The binder covers a largely helical surface of the ribosomal processing cysteine protease Prp, where hydrophobic side chains lie among polar ones and beside a stretch of strand. It is a 93-residue minibinder that meets this surface with two helices.

Target sequence: MRNSRRTVPEIRGIRAVIEKRGETYLGFQTNGHAYFAPSGQDIVCAAVSMISIQTVNAIEALTTSAVTAEVKDGCLTCRLQTDSPEAQLLFKSYELGLNMILQEYGAQYIQIEYREV

Starting binder sequence: SNSAKAIAEYYRSAIKNFIKSLRKQVEEVKEGVKEGEPKKKLRRILLLMRLGVNALEYLAERRPELFSEEELEEVRELAEELKELKEEVEAAQ

Predicted starting complex, target first:
């Protein structure tokens, strides 16, 4: 059967895009549907949103790096403005957390994509 | 102003939704223990809860203005309940 239009809407998991240049982390985007389950039904989506927020605030609070953050259409975007080894470690920690969730729950809950910039 | 307001609202919404999800998950894990769910499954859920509670505690300490008074108290209660819940899961079977 061709792609059926009668399927119910899929439960959308989190889509996270990690922006890199070679091995250097430059930022991330977390999709704007982290809250499309307004009753809080999807703990994975909520947890990923929280670690994204934590990473932005940790870079600002614990490192000499500067980041910019913005929200558009419910998508949180974080971009590194000035680098530091500590910020790179925090981006690696973010990536590790996402991969742990992906490993445990699978692609229906989270998809991690990489973008060369 | 617009961008800062949008970011703050994103943060507040994420906090509110996660607290709701955590409260629901506490009850589901308690029920899972009573019904004999496999520990491996329950530990997986506890891992996500711990990751999120750590983030909530960090944000509550450093950015308390993003929380209502009720939410600040809820975070403290959830953190304590999570410790007790982990003990219940490990003591089961």
């Amino acid at each position: 059967m061709r792609n059926s239009r009668r399927t119910v809407p899929e439960i959308r998991g989190i889509r996270a895009v990690i922006e890199k240049r070679g091995e250097t982390y430059l930022g991330f985007q977390t999709n704007g549907h982290a809250y499309f389950a307004p009753s809080g039904q999807d703990i994975v989506c909520a947890a990923v949103s929280m670690i994204s927020i934590q990473t932005v605030n940790a870079i600002e609070a614990l490192t000499t790096s500067a980041v910019t953050a913005e929200v558009k259409d419910g998508c949180l975007t974080c971009r590194l403005q000035t680098d530091s080894p500590e910020a790179q470690l925090l981006f690696k920690s973010y990536e590790l957390g996402l991969n742990m969730i992906l490993q445990e729950y699978g692609a229906q809950y989270i998809q991690i994509e990489y973008r060369e910039v | 102003s617009n961008s800062a307001k949008a970011i703050a609202e994103y943060y507040r919404s994420a906090i509110k939704n996660f607290i709701k999800s955590l409260r629901k998950q506490v009850e589901e894990v308690k029920e899972g223990v009573k019904e004999g769910e496999p520990k491996k499954k329950l530990r997986r859920i506890l891992l996500l809860m711990r990751l999120g509670v750590n983030a909530l505690e960090y944000l509550a300490e450093r950015r308390p203005e993003l929380f209502s008074e009720e939410e600040l108290e809820e975070v403290r209660e959830l953190a304590e309940e999570l410790k007790e819940l982990k003990e219940e899961v490990e003591a089961a079977q």

All structures and outcomes here are computed, not measured. Each trial makes substitutions in the parent sequence, meaning the best binder so far, and is compared with it.

## Trial 1

What do A55->S and R62->L, both in helix 2, do together?

Prediction: Predicted affinity is higher. Binder A55 rested against target M50 and Q54, whereas serine hydrogen-bonds to Q54. Binder R62 only grazed target A61, whereas leucine lies against N57. Elsewhere, binder Y58 meets target Q54, and binder Y11 loses its hydrogen bond to target N57. Neither substitution can be credited alone, and both are carried forward.

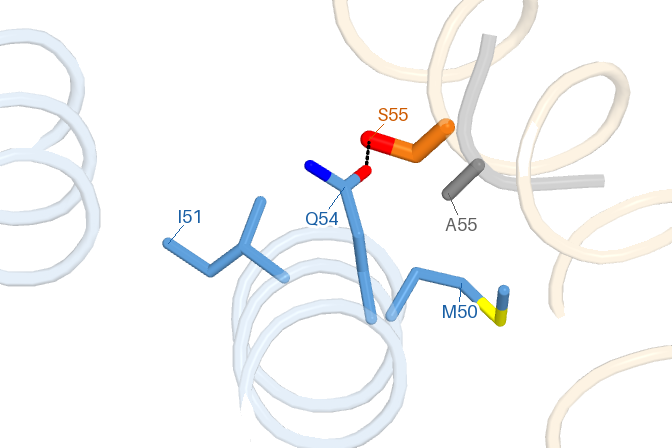
A55->S beside target M50, I51 and Q54, with the old side chain gray, the new one orange and target residues blue. Each close-up shows one of several predicted models, with close polar atoms joined by dashes; a bond that most other predictions lack is treated as absent in the text.

## Trial 2

How does R63->E, in a binder loop, fare?

Prediction: Predicted affinity is far lower. Arginine hydrogen-bonded to target N57, and the variant cannot be placed reliably. Glutamate reverses the charge and cannot donate that bond, which may explain the loss.

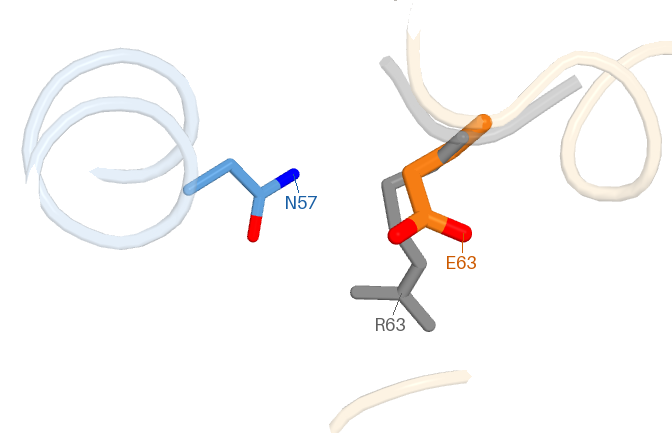
R63->E beside target N57.

## Trial 3

What follows from L59->Y in helix 2?

Prediction: The result is much lower predicted affinity. Leucine sat against target I53 and N57, while tyrosine yields no dependable binding arrangement. Its larger ring probably does not fit.

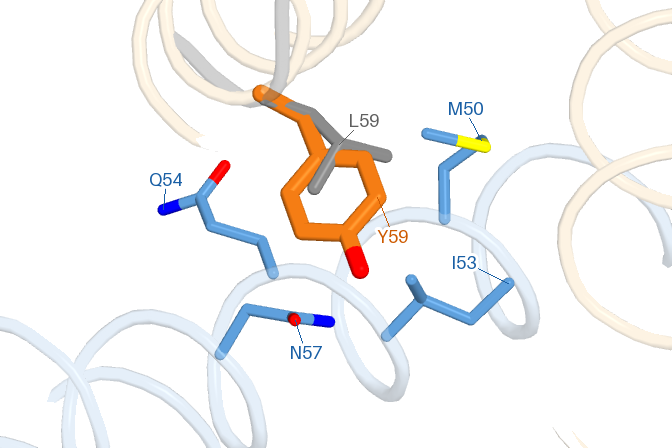
L59->Y, overlaid on the parent's pose, near target M50, I53, Q54 and N57.

## Trial 4

What if helix 1 takes Y11->L and Q25->S?

Prediction: Together they give far lower predicted affinity. Binder Y11 contacted target I53, and binder Q25 brushed target I43 and Y105. The variant's placement is uncertain, and the two effects cannot be separated.

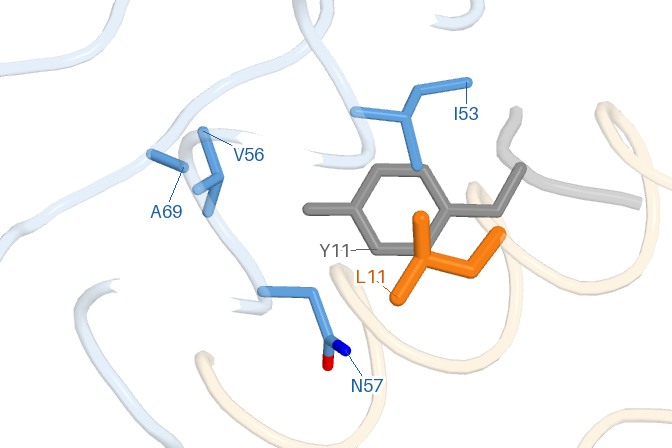
Y11->L near target I53, V56, N57 and A69.

## Trial 5

Does S55->T in helix 2 make a difference?

Prediction: Predicted affinity is lower. Threonine keeps the hydrogen bond to target Q54 and adds packing against M50 and Q54. Binder Y10, I45 and L48 gain contacts, while binder R44 loses its packing with target E104. These changes do not clearly explain the result, though a branch near the backbone tends to suit helices poorly.

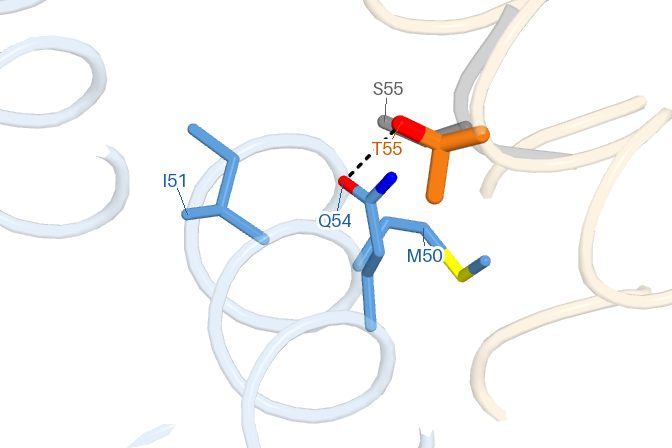
S55->T beside target M50, I51 and Q54.

## Trial 6

What does reversing a charge in helix 1 with K20->E do?

Prediction: It gives higher predicted affinity. Neither side chain contacts the target consistently, and binder Y10 loses contact with target G74, so the contacts offer no explanation. Altered electrostatics within the binder is one possibility. E20 joins the parent sequence.

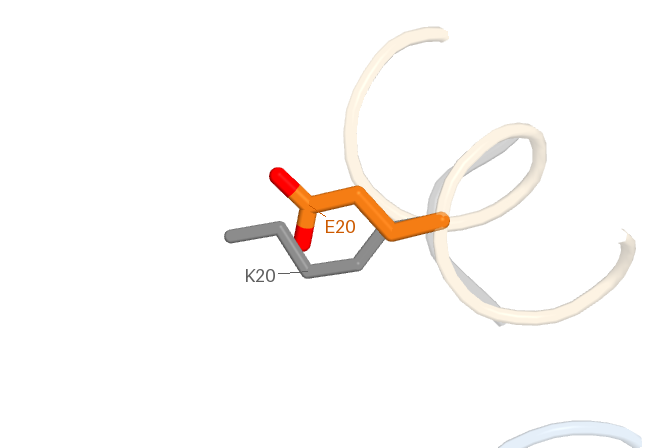
K20->E, with no target residue near enough to draw.

## Trial 7

How does the design respond to Y10->V in helix 1?

Prediction: Its predicted affinity is far lower. Tyrosine lay against target I53, V71 and L76, and with valine no convincing complex emerges. Valine is probably too short to span this hydrophobic patch between helix and strands.

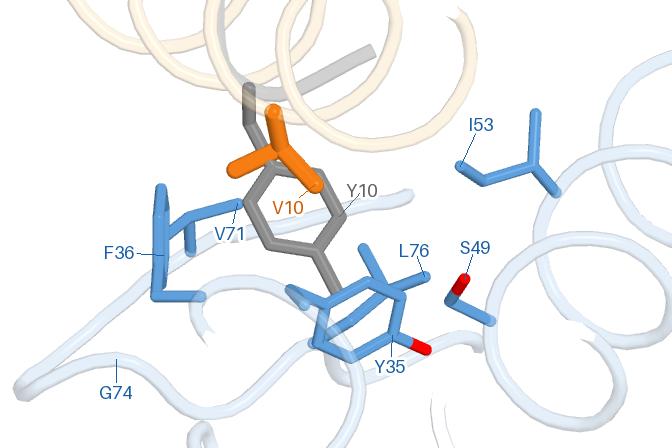
Y10->V among target Y35, F36, S49, I53, V71, G74 and L76.

## Trial 8

What happens when Y10->F and Y11->F remove neighboring hydroxyls in helix 1?

Prediction: Predicted affinity ends up much lower. Both tyrosines touched target I53, with binder Y10 also reaching target V71 and L76. The variant keeps the rings yet has no reliable placement, suggesting that at least one hydroxyl matters.

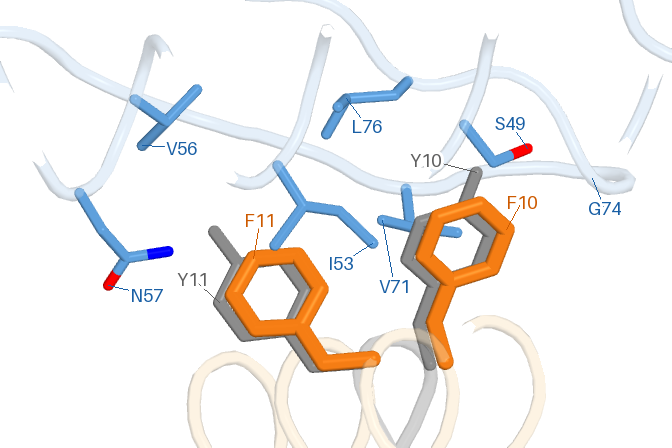
Y10->F and Y11->F near target S49, I53, V56, N57, V71, G74 and L76.

## Trial 9

What comes of pairing F18->G with Q25->A in helix 1?

Prediction: The pair has far lower predicted affinity. Binder F18 covered target I43, A46, A47 and M50, while binder Q25 skimmed I43. How the variant would sit is unclear. Glycine removes a hydrophobic ring and may loosen the helix, but its effect is not isolated.

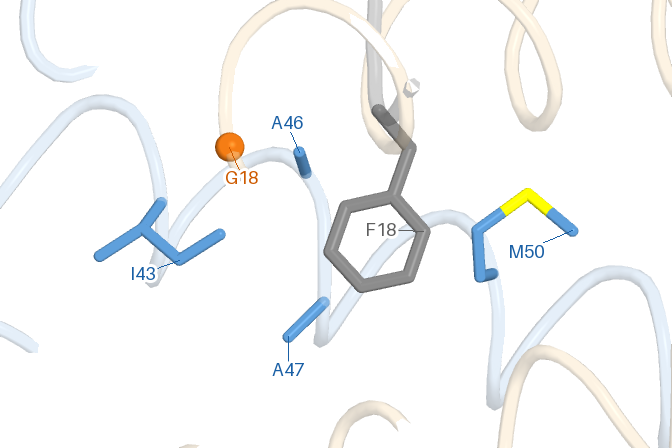
F18->G, overlaid on the parent's pose, near target I43, A46, A47 and M50.

## Trial 10

Does exchanging isomers with L62->I in helix 2 matter?

Prediction: Predicted affinity is much lower. Leucine contacted target N57 and A58, whereas isoleucine meets N57 and A61. Binder L48 also loses target A47. Both isomers are hydrophobic, so shape is the likely cause.

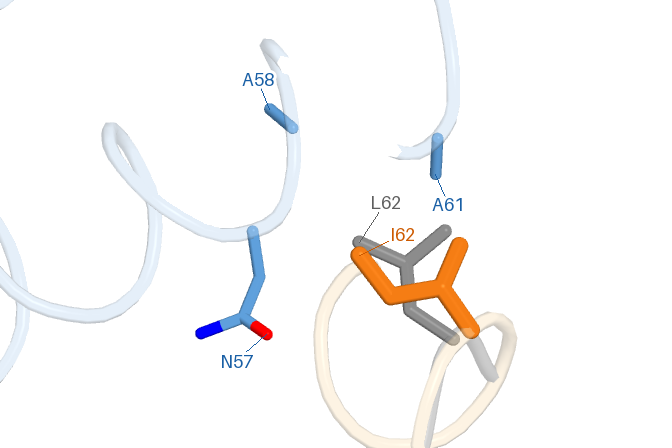
L62->I beside target N57, A58 and A61.

## Trial 11

How do Q25->E in helix 1 and S55->D in helix 2 fare?

Prediction: They leave predicted affinity far lower. Binder E25 meets target I43 more fully than glutamine did, while binder D55 touches target Q54 without serine's hydrogen bond. Binder L62 gains target A61, and binder Y58 loses target A58. Burying aspartate's charge may be costly, though either substitution could be responsible.

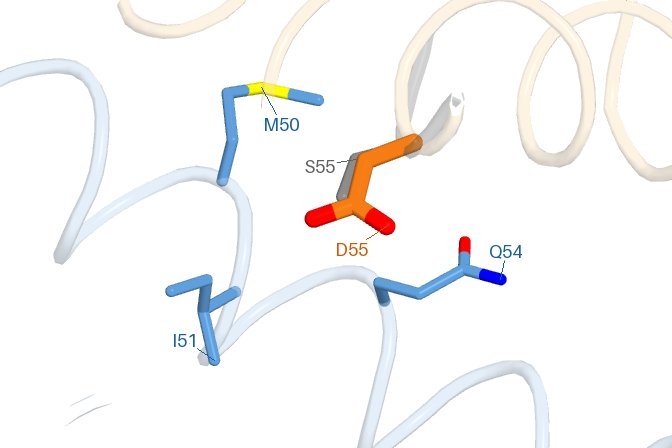
S55->D beside target M50, I51 and Q54.

## Trial 12

What about N2->H, in the binder's opening loop, with S55->N in helix 2?

Prediction: Much lower predicted affinity results. Histidine keeps asparagine's hydrogen bond to the target V71 backbone and trades contact with target E70 for K72. Binder N55 touches target Q54 without hydrogen-bonding, and binder Y58 loses target A58 and L62. Crowding at position 55 is plausible but not isolated.

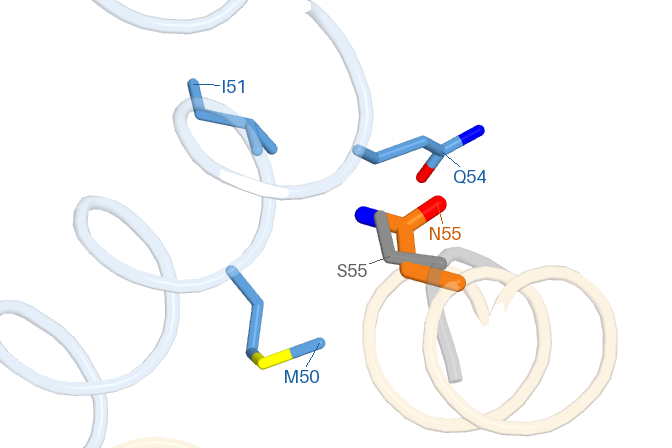
S55->N beside target M50, I51 and Q54.

## Trial 13

What does S55->E in helix 2 do alone?

Prediction: Predicted affinity is far lower. Serine hydrogen-bonded to target Q54, but the glutamate variant has no trustworthy fit. A long, charged side chain probably suits the space beside target M50 poorly.

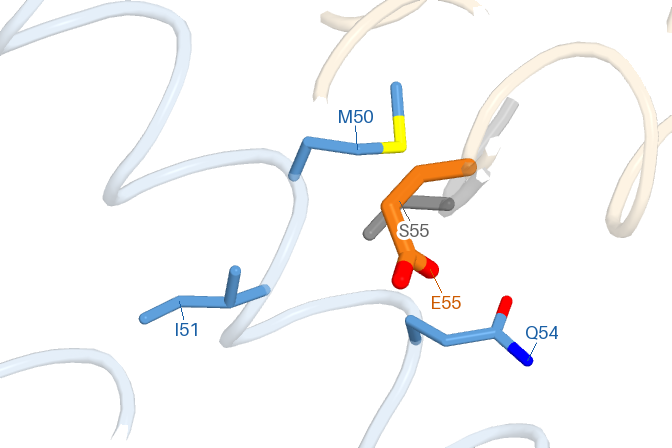
S55->E beside target M50, I51 and Q54.

## Trial 14

What is the effect of R44->I in helix 2?

Prediction: Isoleucine brings much lower predicted affinity. Both side chains lean on target E104, and binder Y58 loses target L62. A reasonable inference is that this acidic spot prefers a positive, hydrogen-bonding partner.

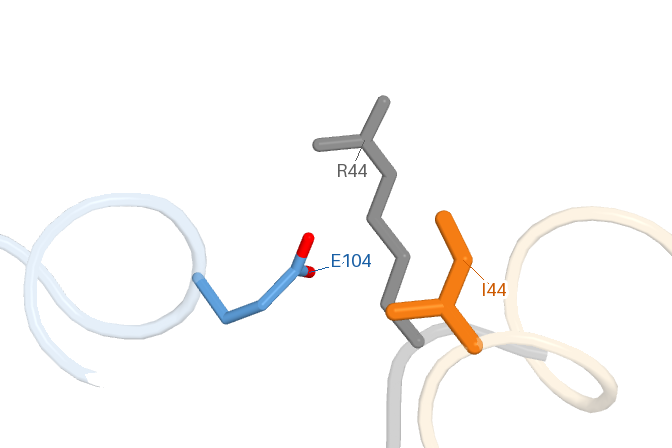
R44->I beside target E104.

## Trial 15

How does Y11->Q in helix 1 compare with the parent sequence?

Prediction: It is far lower in predicted affinity. Glutamine retains contact with target I53 and hydrogen-bonds to N57, while binder Y10 bonds to target S49. However, binder L48 loses target I43, A47 and I101. The added polar bonds apparently cannot replace the ring and the lost hydrophobic packing.

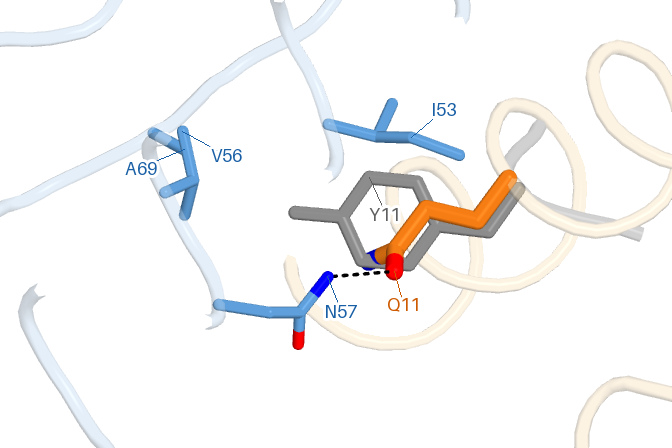
Y11->Q near target I53, V56, N57 and A69.

## Trial 16

What if Y10->V is combined with L22->K in helix 1?

Prediction: Predicted affinity is much lower. Binder Y10 contacted target I53, V71 and L76, and binder L22 contacted target I43. The variant cannot be positioned with confidence. Y10->V was already damaging alone, so little can be concluded about lysine.

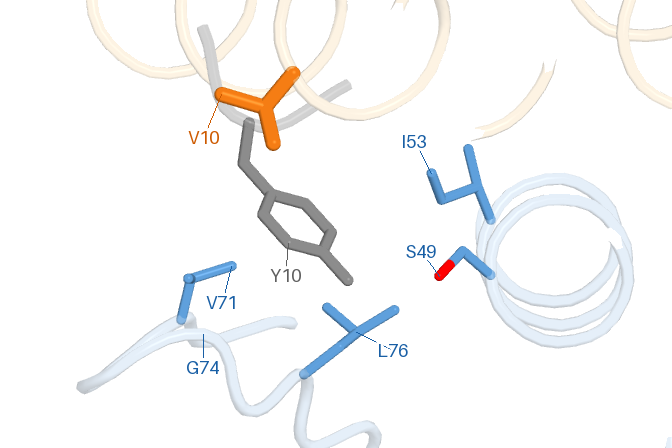
Y10->V, overlaid on the parent's pose, near target S49, I53, V71, G74 and L76.

## Trial 17

What does lengthening a helix 1 side chain with I7->M do?

Prediction: It yields far lower predicted affinity. Isoleucine only brushed target A69, whereas methionine reaches A69, E70, V71 and L76, and binder L62 gains target A61. The broader contact leaves the outcome unexplained.

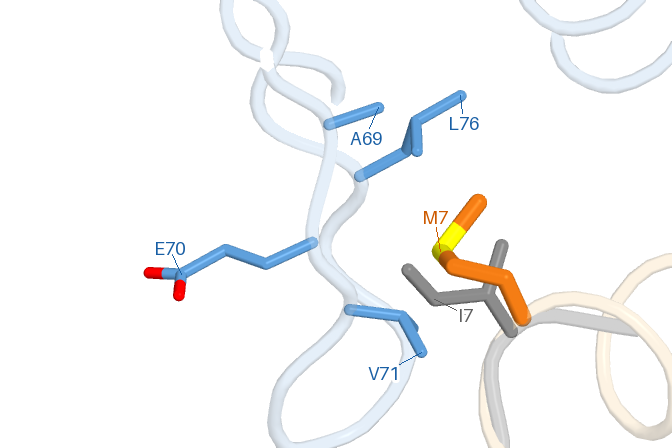
I7->M near target A69, E70, V71 and L76.

## Trial 18

What happens with L48->P in helix 2?

Prediction: Predicted affinity is far higher. Leucine contacted target I43, A47, I101 and Y105, while proline nestles against I43, V44 and Y105. Binder M49 now meets target I43, and binder L51 meets target I51 and I101. Binder L22 loses target I43, binder Y58 loses target A58, and binder S55 loses its hydrogen bond to target Q54. Proline usually disrupts helices, but here it may adjust the backbone so that neighboring hydrophobic residues fit better. The substitution is kept.

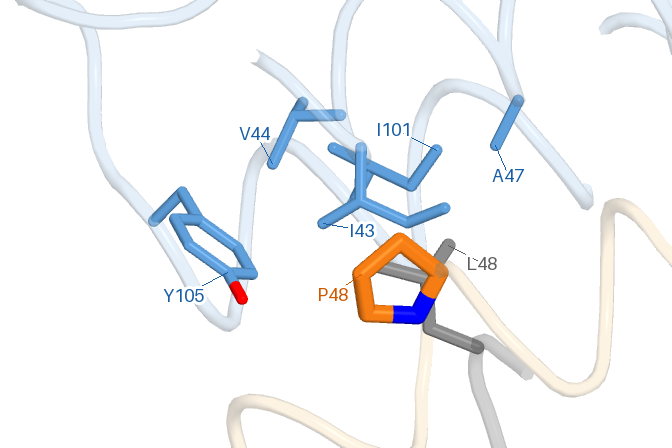
L48->P among target I43, V44, A47, I101 and Y105.

## The design and its target

The best design overall carries K20->E, L48->P, A55->S and R62->L, and its predicted affinity is far higher than that of the start.

Final binder sequence: SNSAKAIAEYYRSAIKNFIESLRKQVEEVKEGVKEGEPKKKLRRILLPMRLGVNSLEYLAELRPELFSEEELEEVRELAEELKELKEEVEAAQ

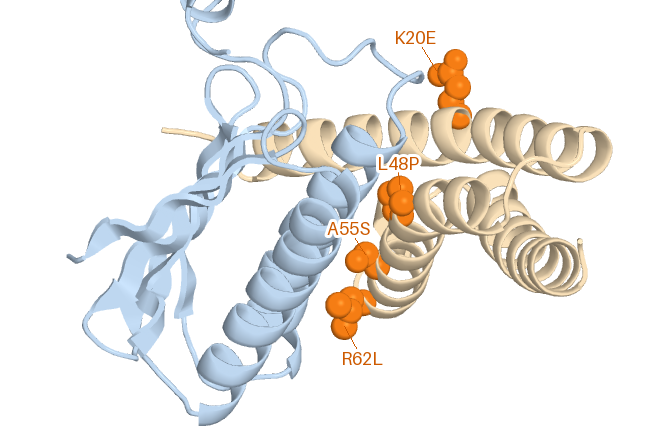
The whole final complex, with the target pale blue, the binder pale orange and side chains that differ from the start as orange spheres.

On binder helix 1, the predictions favor aromatic side chains over the target's hydrophobic surface: Y10 against target I53, V71 and L76, Y11 against target I53, and probably F18 across target I43, A46, A47 and M50. Away from the interface, they prefer glutamate to lysine at binder position 20.

On helix 2, they favor proline at 48, with binder M49 and L51 supplying hydrophobic contact nearby. Position 55 appears to need a small, uncharged side chain beside target M50 and Q54, although its hydrogen bond is dispensable. Leucines at 59 and 62 suit the surface around target N57, and arginines at 44 and in the loop at 63 provide hydrogen-bond donors for the target E104 backbone and N57 respectively.

The predictions argue against shrinking the binder's aromatic residues or stripping both tyrosine hydroxyls, enlarging positions 55 or 59, placing isoleucine at 62 or methionine at 7, and giving up the positive side chains at 44 or 63. They reward a close match of shape more consistently than added contacts or hydrogen bonds.